# Changing a minibinder's side chains against a bacterial hexapeptide transferase

The target was a bacterial transferase hexapeptide (three repeats) protein from Eubacteriales.

Target sequence: MNIGNFLHAIRRVWSKRSPESWLDYLRAEGMRIGTGTKLFSKPSAVLIDLTRPWLIDIGKNVQITIGVKILTHGYDWSVLKGKFGEVLGSAGKVTIGDNCFIGMNTVILKGTTIGNNTIIGAGSVVTGGGTRQIAC

Starting binder: GFRITITSKDGKVLEVDIDATPAQLLETLKGNPDIPARIREFLKENPNSVVVITPDPKDFPGKSDDHAKRLREIIDGMIAAAEYIQSLANQ

Here is the predicted structure of the unmutated complex.
Amino acid sequence: MNIGNFLHAIRRVWSKRSPESWLDYLRAEGMRIGTGTKLFSKPSAVLIDLTRPWLIDIGKNVQITIGVKILTHGYDWSVLKGKFGEVLGSAGKVTIGDNCFIGMNTVILKGTTIGNNTIIGAGSVVTGGGTRQIAC
Amino acid sequence: GFRITITSKDGKVLEVDIDATPAQLLETLKGNPDIPARIREFLKENPNSVVVITPDPKDFPGKSDDHAKRLREIIDGMIAAAEYIQSLANQ
Repeated sequence: MNIGNFLHAIRRVWSKRSPESWLDYLRAEGMRIGTGTKLFSKPSAVLIDLTRPWLIDIGKNVQITIGVKILTHGYDWSVLKGKFGEVLGSAGKVTIGDNCFIGMNTVILKGTTIGNNTIIGAGSVVTGGGTRQIAC
Repeated sequence: GFRITITSKDGKVLEVDIDATPAQLLETLKGNPDIPARIREFLKENPNSVVVITPDPKDFPGKSDDHAKRLREIIDGMIAAAEYIQSLANQ
């Protein structure tokens, strides 16, 4: 590990010291996360895909709870990422509107658009809501 | 069991309950004579619908020694079903 990679790894670990610092880290990496949006768990207890941060747009006053996973590529993206670095042809934008509650252990799949003022129940898998990205 | 709720942008709802284990959810859905056709028709008539699959609260893990394994099985089953449902929109 060169010194630059080491310092970057330290910055990421330090950013996980609180829910707020983690959301700020994600914003600094290019993810749009609106004001008032809160993570109601330790950062390590959620997965917000940061491989392509510009593919996630989270509105204002969104409540993200423990166990939530927000994915911008295929279900097994960690395997493909390790082999190819990026997932070829299977990425999709995720948009979450304002004033949403995302229940615990919910999985939001690539290409999902959730409208404003939406409550997603615990343990859900969510897809759809936007134009088909692959077909266009 | 699982509940599939598909909501159109203008608020129309298709709600389907599937009596299956997580491991059997996809195959039970695919094997049903009518449900895939109903979903396909709804998605064709209502593009941009949101699909939500929710497990029965009684089946949600909370008392098993292998809670994490059980939760992963439930989630994996629902993801497979969600991907299948999205494929119906392309038919």

All structures and binding effects described here were predicted by computer, and none was measured in an experiment.

## Ser49 to Gln, Ile53 to Tyr, Pro55 to His

The first variant of the binder had glutamine in place of Ser49, tyrosine in place of Ile53 and histidine in place of Pro55. In the starting design, its parent, loop residue Ser49 and third-strand residue Ile53 made backbone hydrogen bonds with target Gly129 and Val125, respectively, while Pro55 rested against target Gly123.

With these changes in place, predicted engagement of the target was far worse. No reliable pose emerged. The larger side chains may have disrupted strand pairing, though none could be blamed individually.

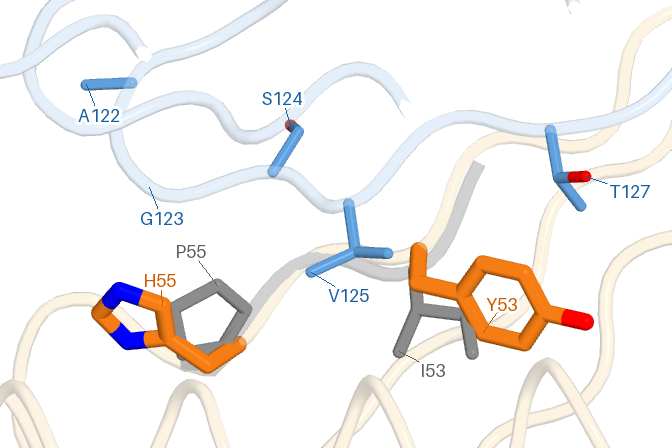
Tyr53 and His55 overlaid on the parent's pose near target Gly123 and Val125, with old side chains gray, new ones orange and target residues blue. The close-ups each come from a single predicted structure, whose polar contacts are dashed; some don't hold up in repeat predictions, and the text doesn't count them.

## Val52 to Ser

This variant tried serine in place of Val52, a strand residue that lay against target Val126. Modelled binding dropped, and the binder could not be placed with confidence. Small, polar serine probably made a poor substitute in a nonpolar contact.

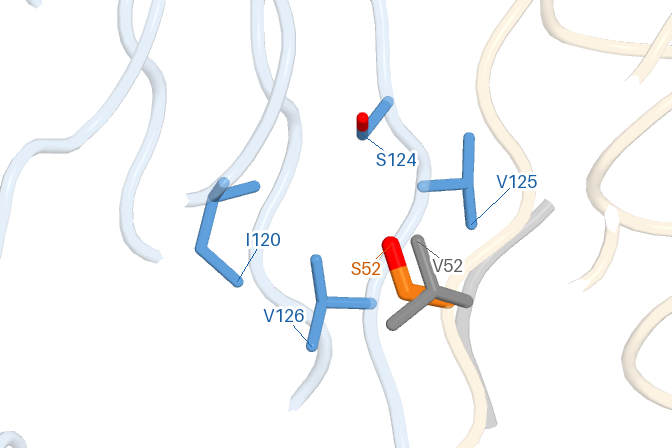
Serine in place of Val52, beside target Ile120 and Val126.

## Met78 to Gln

On the binder's third helix, glutamine went in place of Met78, which touched target Val125. Carrying it, the binder was predicted to bind far better than the parent.

Gln78 still touched Val125 and added a hydrogen bond to the backbone of target Gly123. Glutamine has roughly methionine's reach, so it likely preserved the packing while its amide satisfied an exposed backbone group. This variant became the parent.

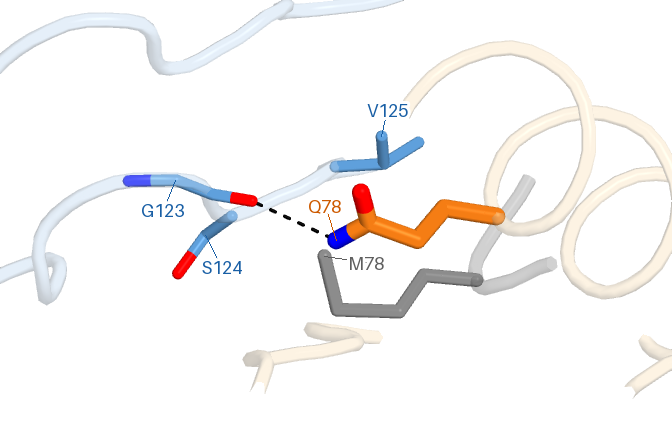
Glutamine in place of Met78, with target Gly123 and Val125.

## Thr54 to Ile

Next came isoleucine in place of Thr54, a strand residue hydrogen-bonded to target Ser124. With this change, the target was engaged less well in the model.

Ile54 met target Cys136, and binder Val50 gained contact with target Gly129, but the hydrogen bond was gone. The added packing apparently did not repay the loss of threonine's hydroxyl.

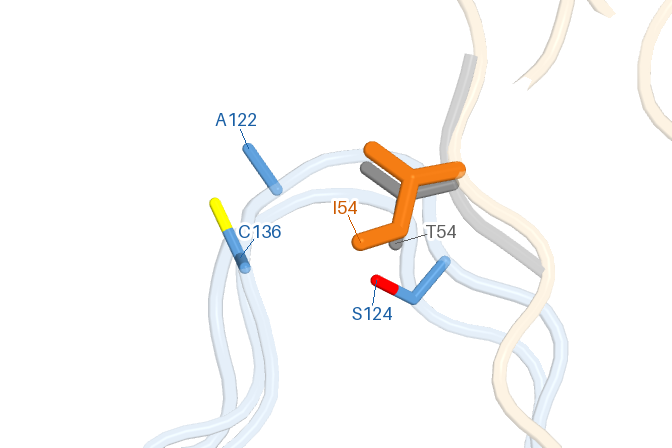
Isoleucine in place of Thr54, near target Ser124 and Cys136.

## Ile53 to Val, Ile79 to Ala

This variant tried valine in place of Ile53, the backbone partner of target Val125, and alanine in place of Ile79, a helix residue that in this parent contacted target Trp77, Leu109 and Val125. Predicted binding fell sharply.

Val53 kept the backbone bond, but Ala79 reached only Trp77, which binder Ile75 now also touched. Binder Leu71 left target Asn105, and binder Gln86 lost its hydrogen bond to target Thr127. Alanine was plausibly too short for the hydrophobic patch, although the strand change may have contributed.

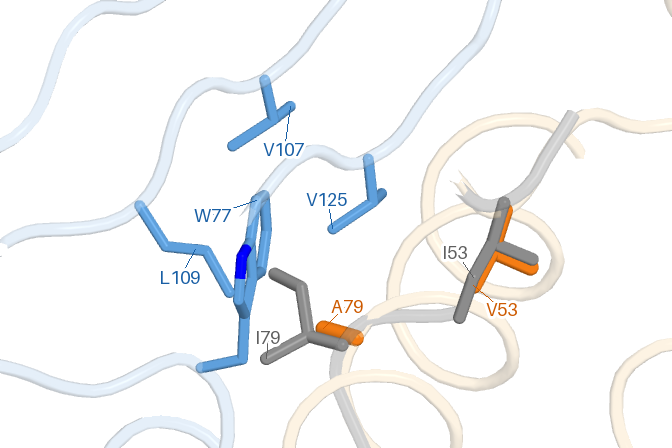
Binder Ala79 and Val53, with target Trp77, Leu109 and Val125.

## Phe60 to Leu, Asp76 to Arg, Ile79 to Val

The binder received leucine in place of Phe60, arginine in place of Asp76 and valine in place of Ile79. In the parent, loop residue Phe60 had no lasting contact, helix residue Asp76 grazed target Trp77, and Ile79 covered target Trp77, Leu109 and Val125. Carrying all three changes, the binder was expected to bind better.

Neither Leu60 nor Arg76 held a steady contact. Val79 retained Leu109 and Val125 and exchanged Trp77 for target Tyr75, which binder Ile75 also met. The helix may have settled more snugly, but no change was tested alone here. All three were carried forward.

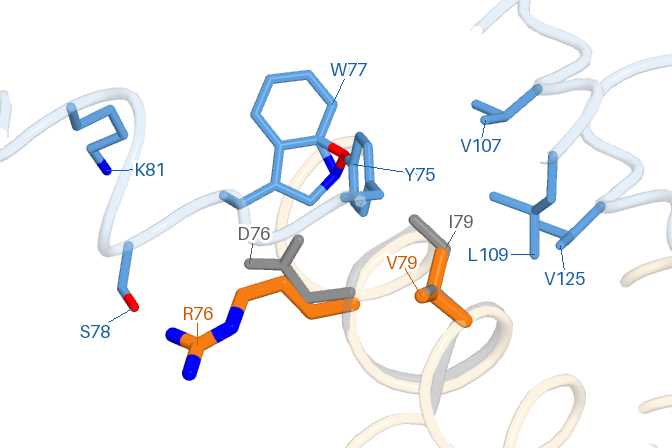
Binder Val79 and Arg76, near target Tyr75, Trp77, Leu109 and Val125.

## Ile53 to Tyr, Gln78 to Asn, Glu83 to His

Tyrosine went in place of Ile53, asparagine in place of Gln78 and histidine in place of Glu83. Ile53 had paired with target Val125 and Gln78 had bonded to target Gly123, while Glu83, on the helix, had no stable partner. With these in place, computed engagement was far worse.

No trustworthy pose was found. Tyrosine may have crowded the strand, or the shorter asparagine may have fallen short of Gly123.

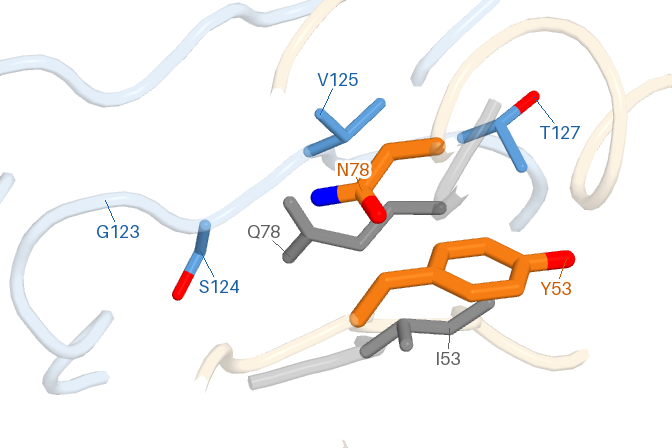
Binder Tyr53 and Asn78, with target Gly123 and Val125.

## Gln86 to Glu

This variant tried glutamate in place of Gln86, a helix residue that touched and hydrogen-bonded to target Thr127. Binding held about steady in the model.

Glu86 kept both interactions and formed a salt bridge with target Arg132, while binder Ile75 and Val79 lost target Tyr75. The effects may have cancelled, and exposed salt bridges often add little because water competes for the charges. The parent was retained.

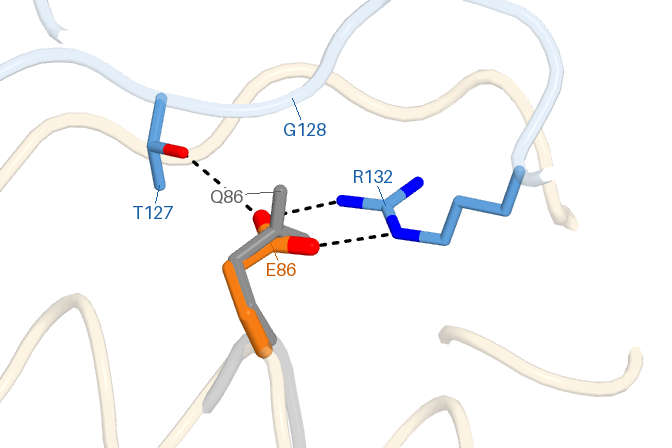
Glutamate in place of Gln86, near target Thr127 and Arg132.

## Arg76 to Asp

Aspartate returned in place of Arg76, which had no persistent contact. Carrying it, the binder was predicted to bind much like the parent.

Asp76 hydrogen-bonded to target Tyr75 without evident benefit. This reversal suggested that arginine had contributed little to the earlier three-change gain. Arg76 stayed in the parent.

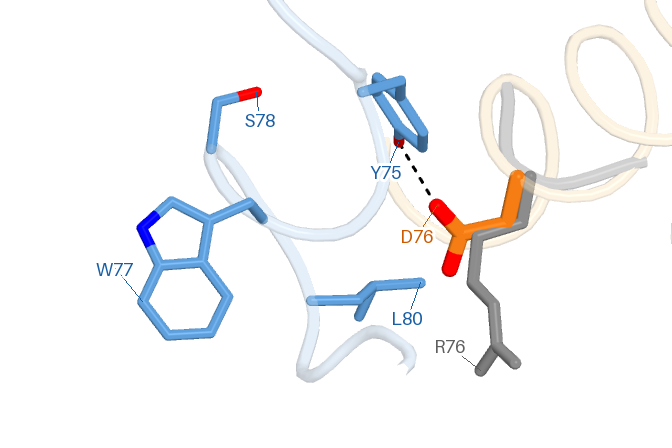
Aspartate in place of Arg76, beside target Tyr75 and Trp77.

## Val52 to Asn, Arg76 to Lys

The variant had asparagine in place of Val52, the neighbor of target Val126, and lysine in place of the unengaged Arg76. With both in place, modelled engagement was worse.

Asn52 traded the Val126 contact for a hydrogen bond to target Ser124, and Lys76 found no steady partner. Binder Asn48 gained target Gly129, while binder Ile75 and Val79 lost target Tyr75. Given the serine result, lost nonpolar packing at position 52 was the likelier cause.

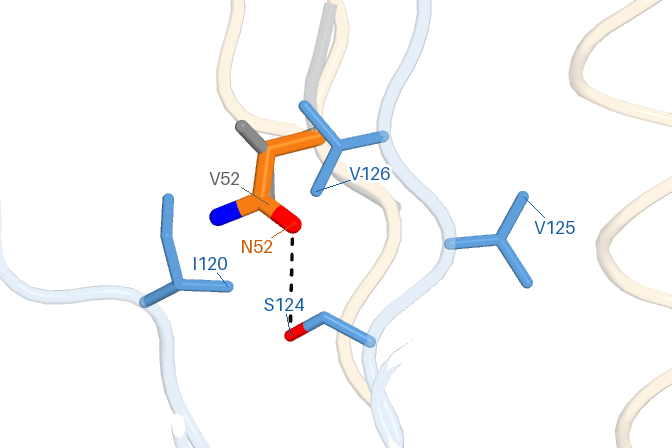
Asparagine in place of Val52, with target Ser124 and Val126.

## Asn48 to Ser, Ile53 to Tyr, Ala82 to Phe

This variant tried serine in place of Asn48, tyrosine in place of Ile53 and phenylalanine in place of Ala82. Loop residue Asn48 had touched target Gly130, Ile53 had paired with target Val125, and helix residue Ala82 had brushed target Leu109, Val125 and Thr127. Predicted binding dropped steeply.

As with every variant containing Tyr53, the pose was unresolved. That implicated tyrosine without isolating it, since a ring at position 82 could also have crowded the interface.

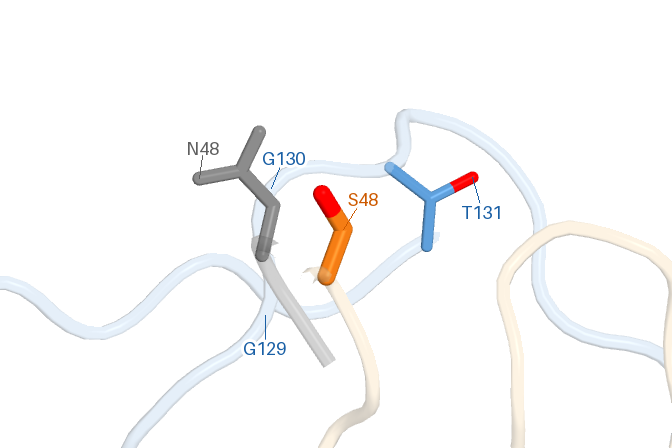
Serine in place of Asn48, near target Gly129 and Gly130.

## Val52 to Lys, Thr54 to Ala, Arg72 to Ile

Lysine went in place of Val52, alanine in place of Thr54 and isoleucine in place of Arg72. Val52 had contacted target Val126 and Thr54 had bonded to target Ser124, while helix residue Arg72 lacked a regular partner. Carrying these changes, the binder was computed to bind far worse.

Lys52 leaned on Ser124 instead of Val126, Ala54 only skimmed target Gly123 and Ser124, and Ile72 remained unengaged. Losing two useful strand interactions together probably explained the large decline.

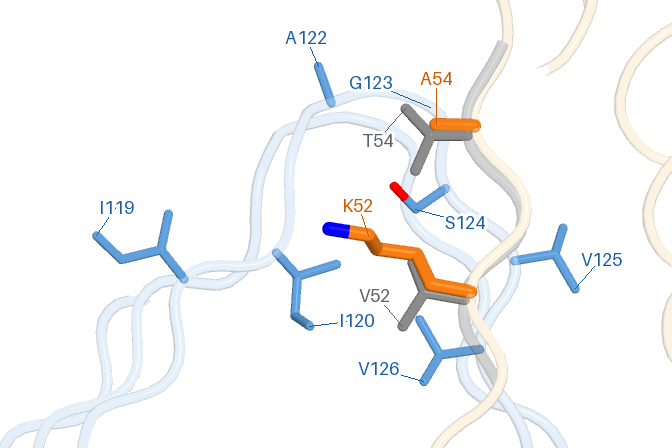
Binder Lys52 and Ala54, with target Gly123, Ser124 and Val126.

## Ser49 to Tyr, Arg72 to Glu, Glu83 to Arg

The binder took tyrosine in place of Ser49, glutamate in place of Arg72 and arginine in place of Glu83. Only Ser49 had held a steady contact, its backbone bond to target Gly129. With these in place, predicted engagement roughly matched the parent's.

Tyr49 kept that bond and lay against target Gly128 and Gly129, and Glu72 touched target Lys81. Binder Arg83 and Gln86 bonded to the backbones of target Tyr75 and Gly128, respectively, while binder Ile75 lost Tyr75. The contacts did not explain the lack of gain, and the parent was kept.

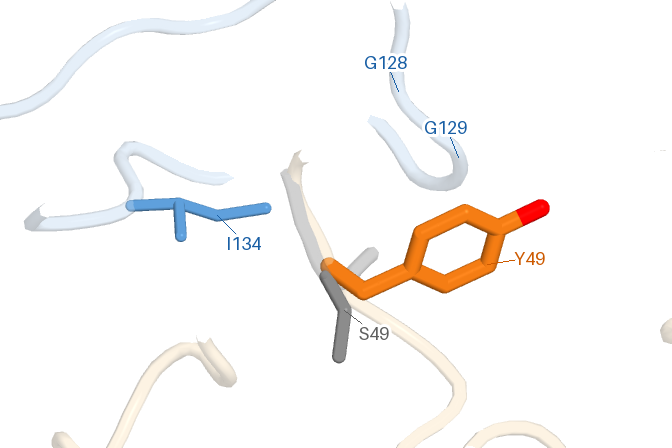
Tyrosine in place of Ser49, beside target Gly128 and Gly129.

## Asn48 to Glu, Val52 to Thr, Ile53 to Gln

This variant tried glutamate in place of Asn48, threonine in place of Val52 and glutamine in place of Ile53, whose target partners had been Gly130, Val126 and Val125, respectively. Modelled binding declined.

Gln53 preserved the backbone bond, but Glu48 and Thr52 made only glancing contacts. Binder Val51 stopped packing against target Thr127, and binder Ile75 and Val79 left target Tyr75, with Val79 gaining target Trp77. Threonine resembles valine in shape, so its polarity may have mattered, though the changes were not separated.

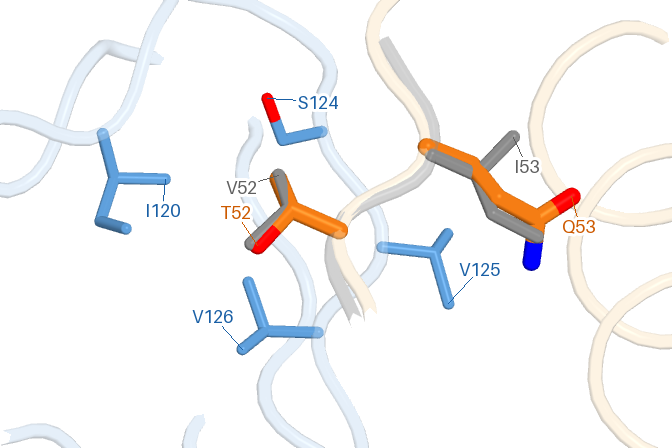
Binder Thr52 and Gln53, near target Ile120, Val125 and Val126.

## Val50 to Leu, Ile75 to Thr

Leucine went in place of Val50, a strand residue that only brushed target Thr113 and Val126 through Gly129. Threonine went in place of Ile75, which rested on target Tyr75 and Val107. Carrying both, the binder was predicted to bind better than the parent.

Leu50 packed against target Ile114, Val126 and Gly129, while Thr75 kept isoleucine's partners. Leucine's longer reach into a hydrophobic patch was a plausible explanation, but neither change was isolated. Both were carried forward.

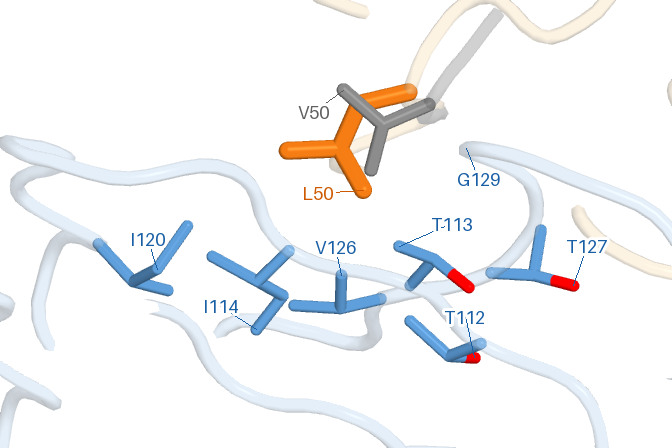
Leucine in place of Val50, with target Ile114, Val126 and Gly129.

## Leu71 to Ser, Thr75 to Met

The binder's helix received serine in place of Leu71, which touched target Asn105, and methionine in place of Thr75, which touched target Tyr75 and Val107. With these in place, computed engagement was worse.

Ser71 made no lasting contact, Met75 kept only Val107, and binder Val79 also lost target Tyr75. Reduced packing along the helix was the probable cost, and the changes were dropped.

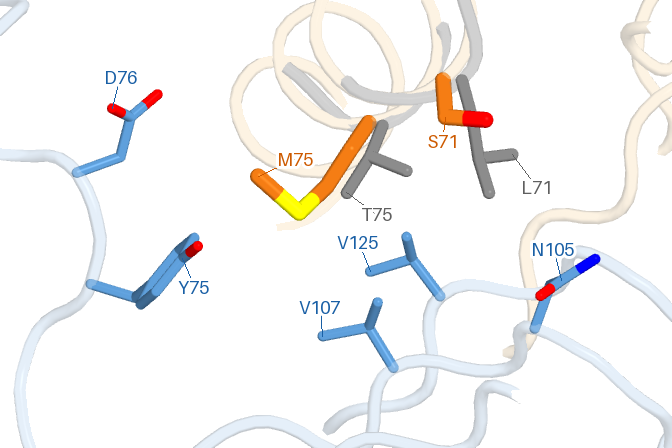
Binder Met75 and Ser71, near target Tyr75, Asn105 and Val107.

## What the predictions favor

The best design overall: GFRITITSKDGKVLEVDIDATPAQLLETLKGNPDIPARIREFLKENPNSLVVITPDPKDLPGKSDDHAKRLREITRGQVAAAEYIQSLANQ

It carried Leu50, Leu60, Thr75, Arg76, Gln78 and Val79, and was predicted to bind far better than the starting design, with a confidently modelled interface.

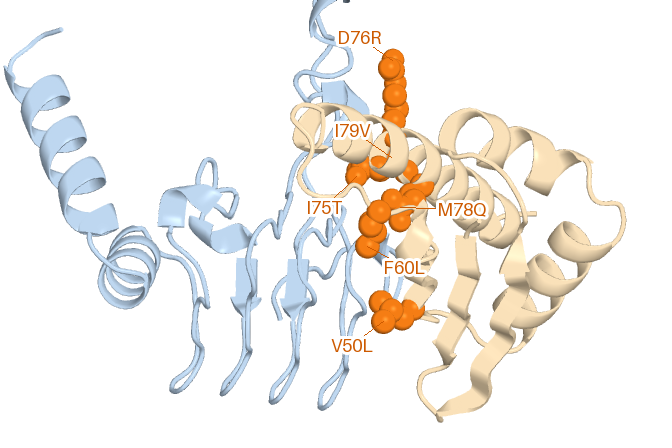
The final complex, with the target pale blue, the binder pale orange and side chains that differ from the start as orange spheres.

The predictions favored a binder that paired backbone to backbone, through positions 49, 51 and 53, with target Gly129, Thr127 and Val125. Along that strand, they favored nonpolar leucine at 50 and valine at 52, covering target Ile114, Ile120 and Val126, and threonine at 54 to bond with target Ser124.

On the binder's helix, the clearest gain came from glutamine at 78, which packed against target Val125 while bonding to the backbone of Gly123. Leucine at 71, a branched residue at 75 and valine at 79 covered target Asn105, Val107, Tyr75 and Leu109, and either glutamine or glutamate at 86 suited target Thr127.

The predictions argued against polar residues at binder position 52 and against removing the hydroxyl at 54. Combined changes also cautioned against tyrosine at 53 and very small residues at 71 or 79. Extra polar contacts from charged residues around the interface brought no clear predicted benefit.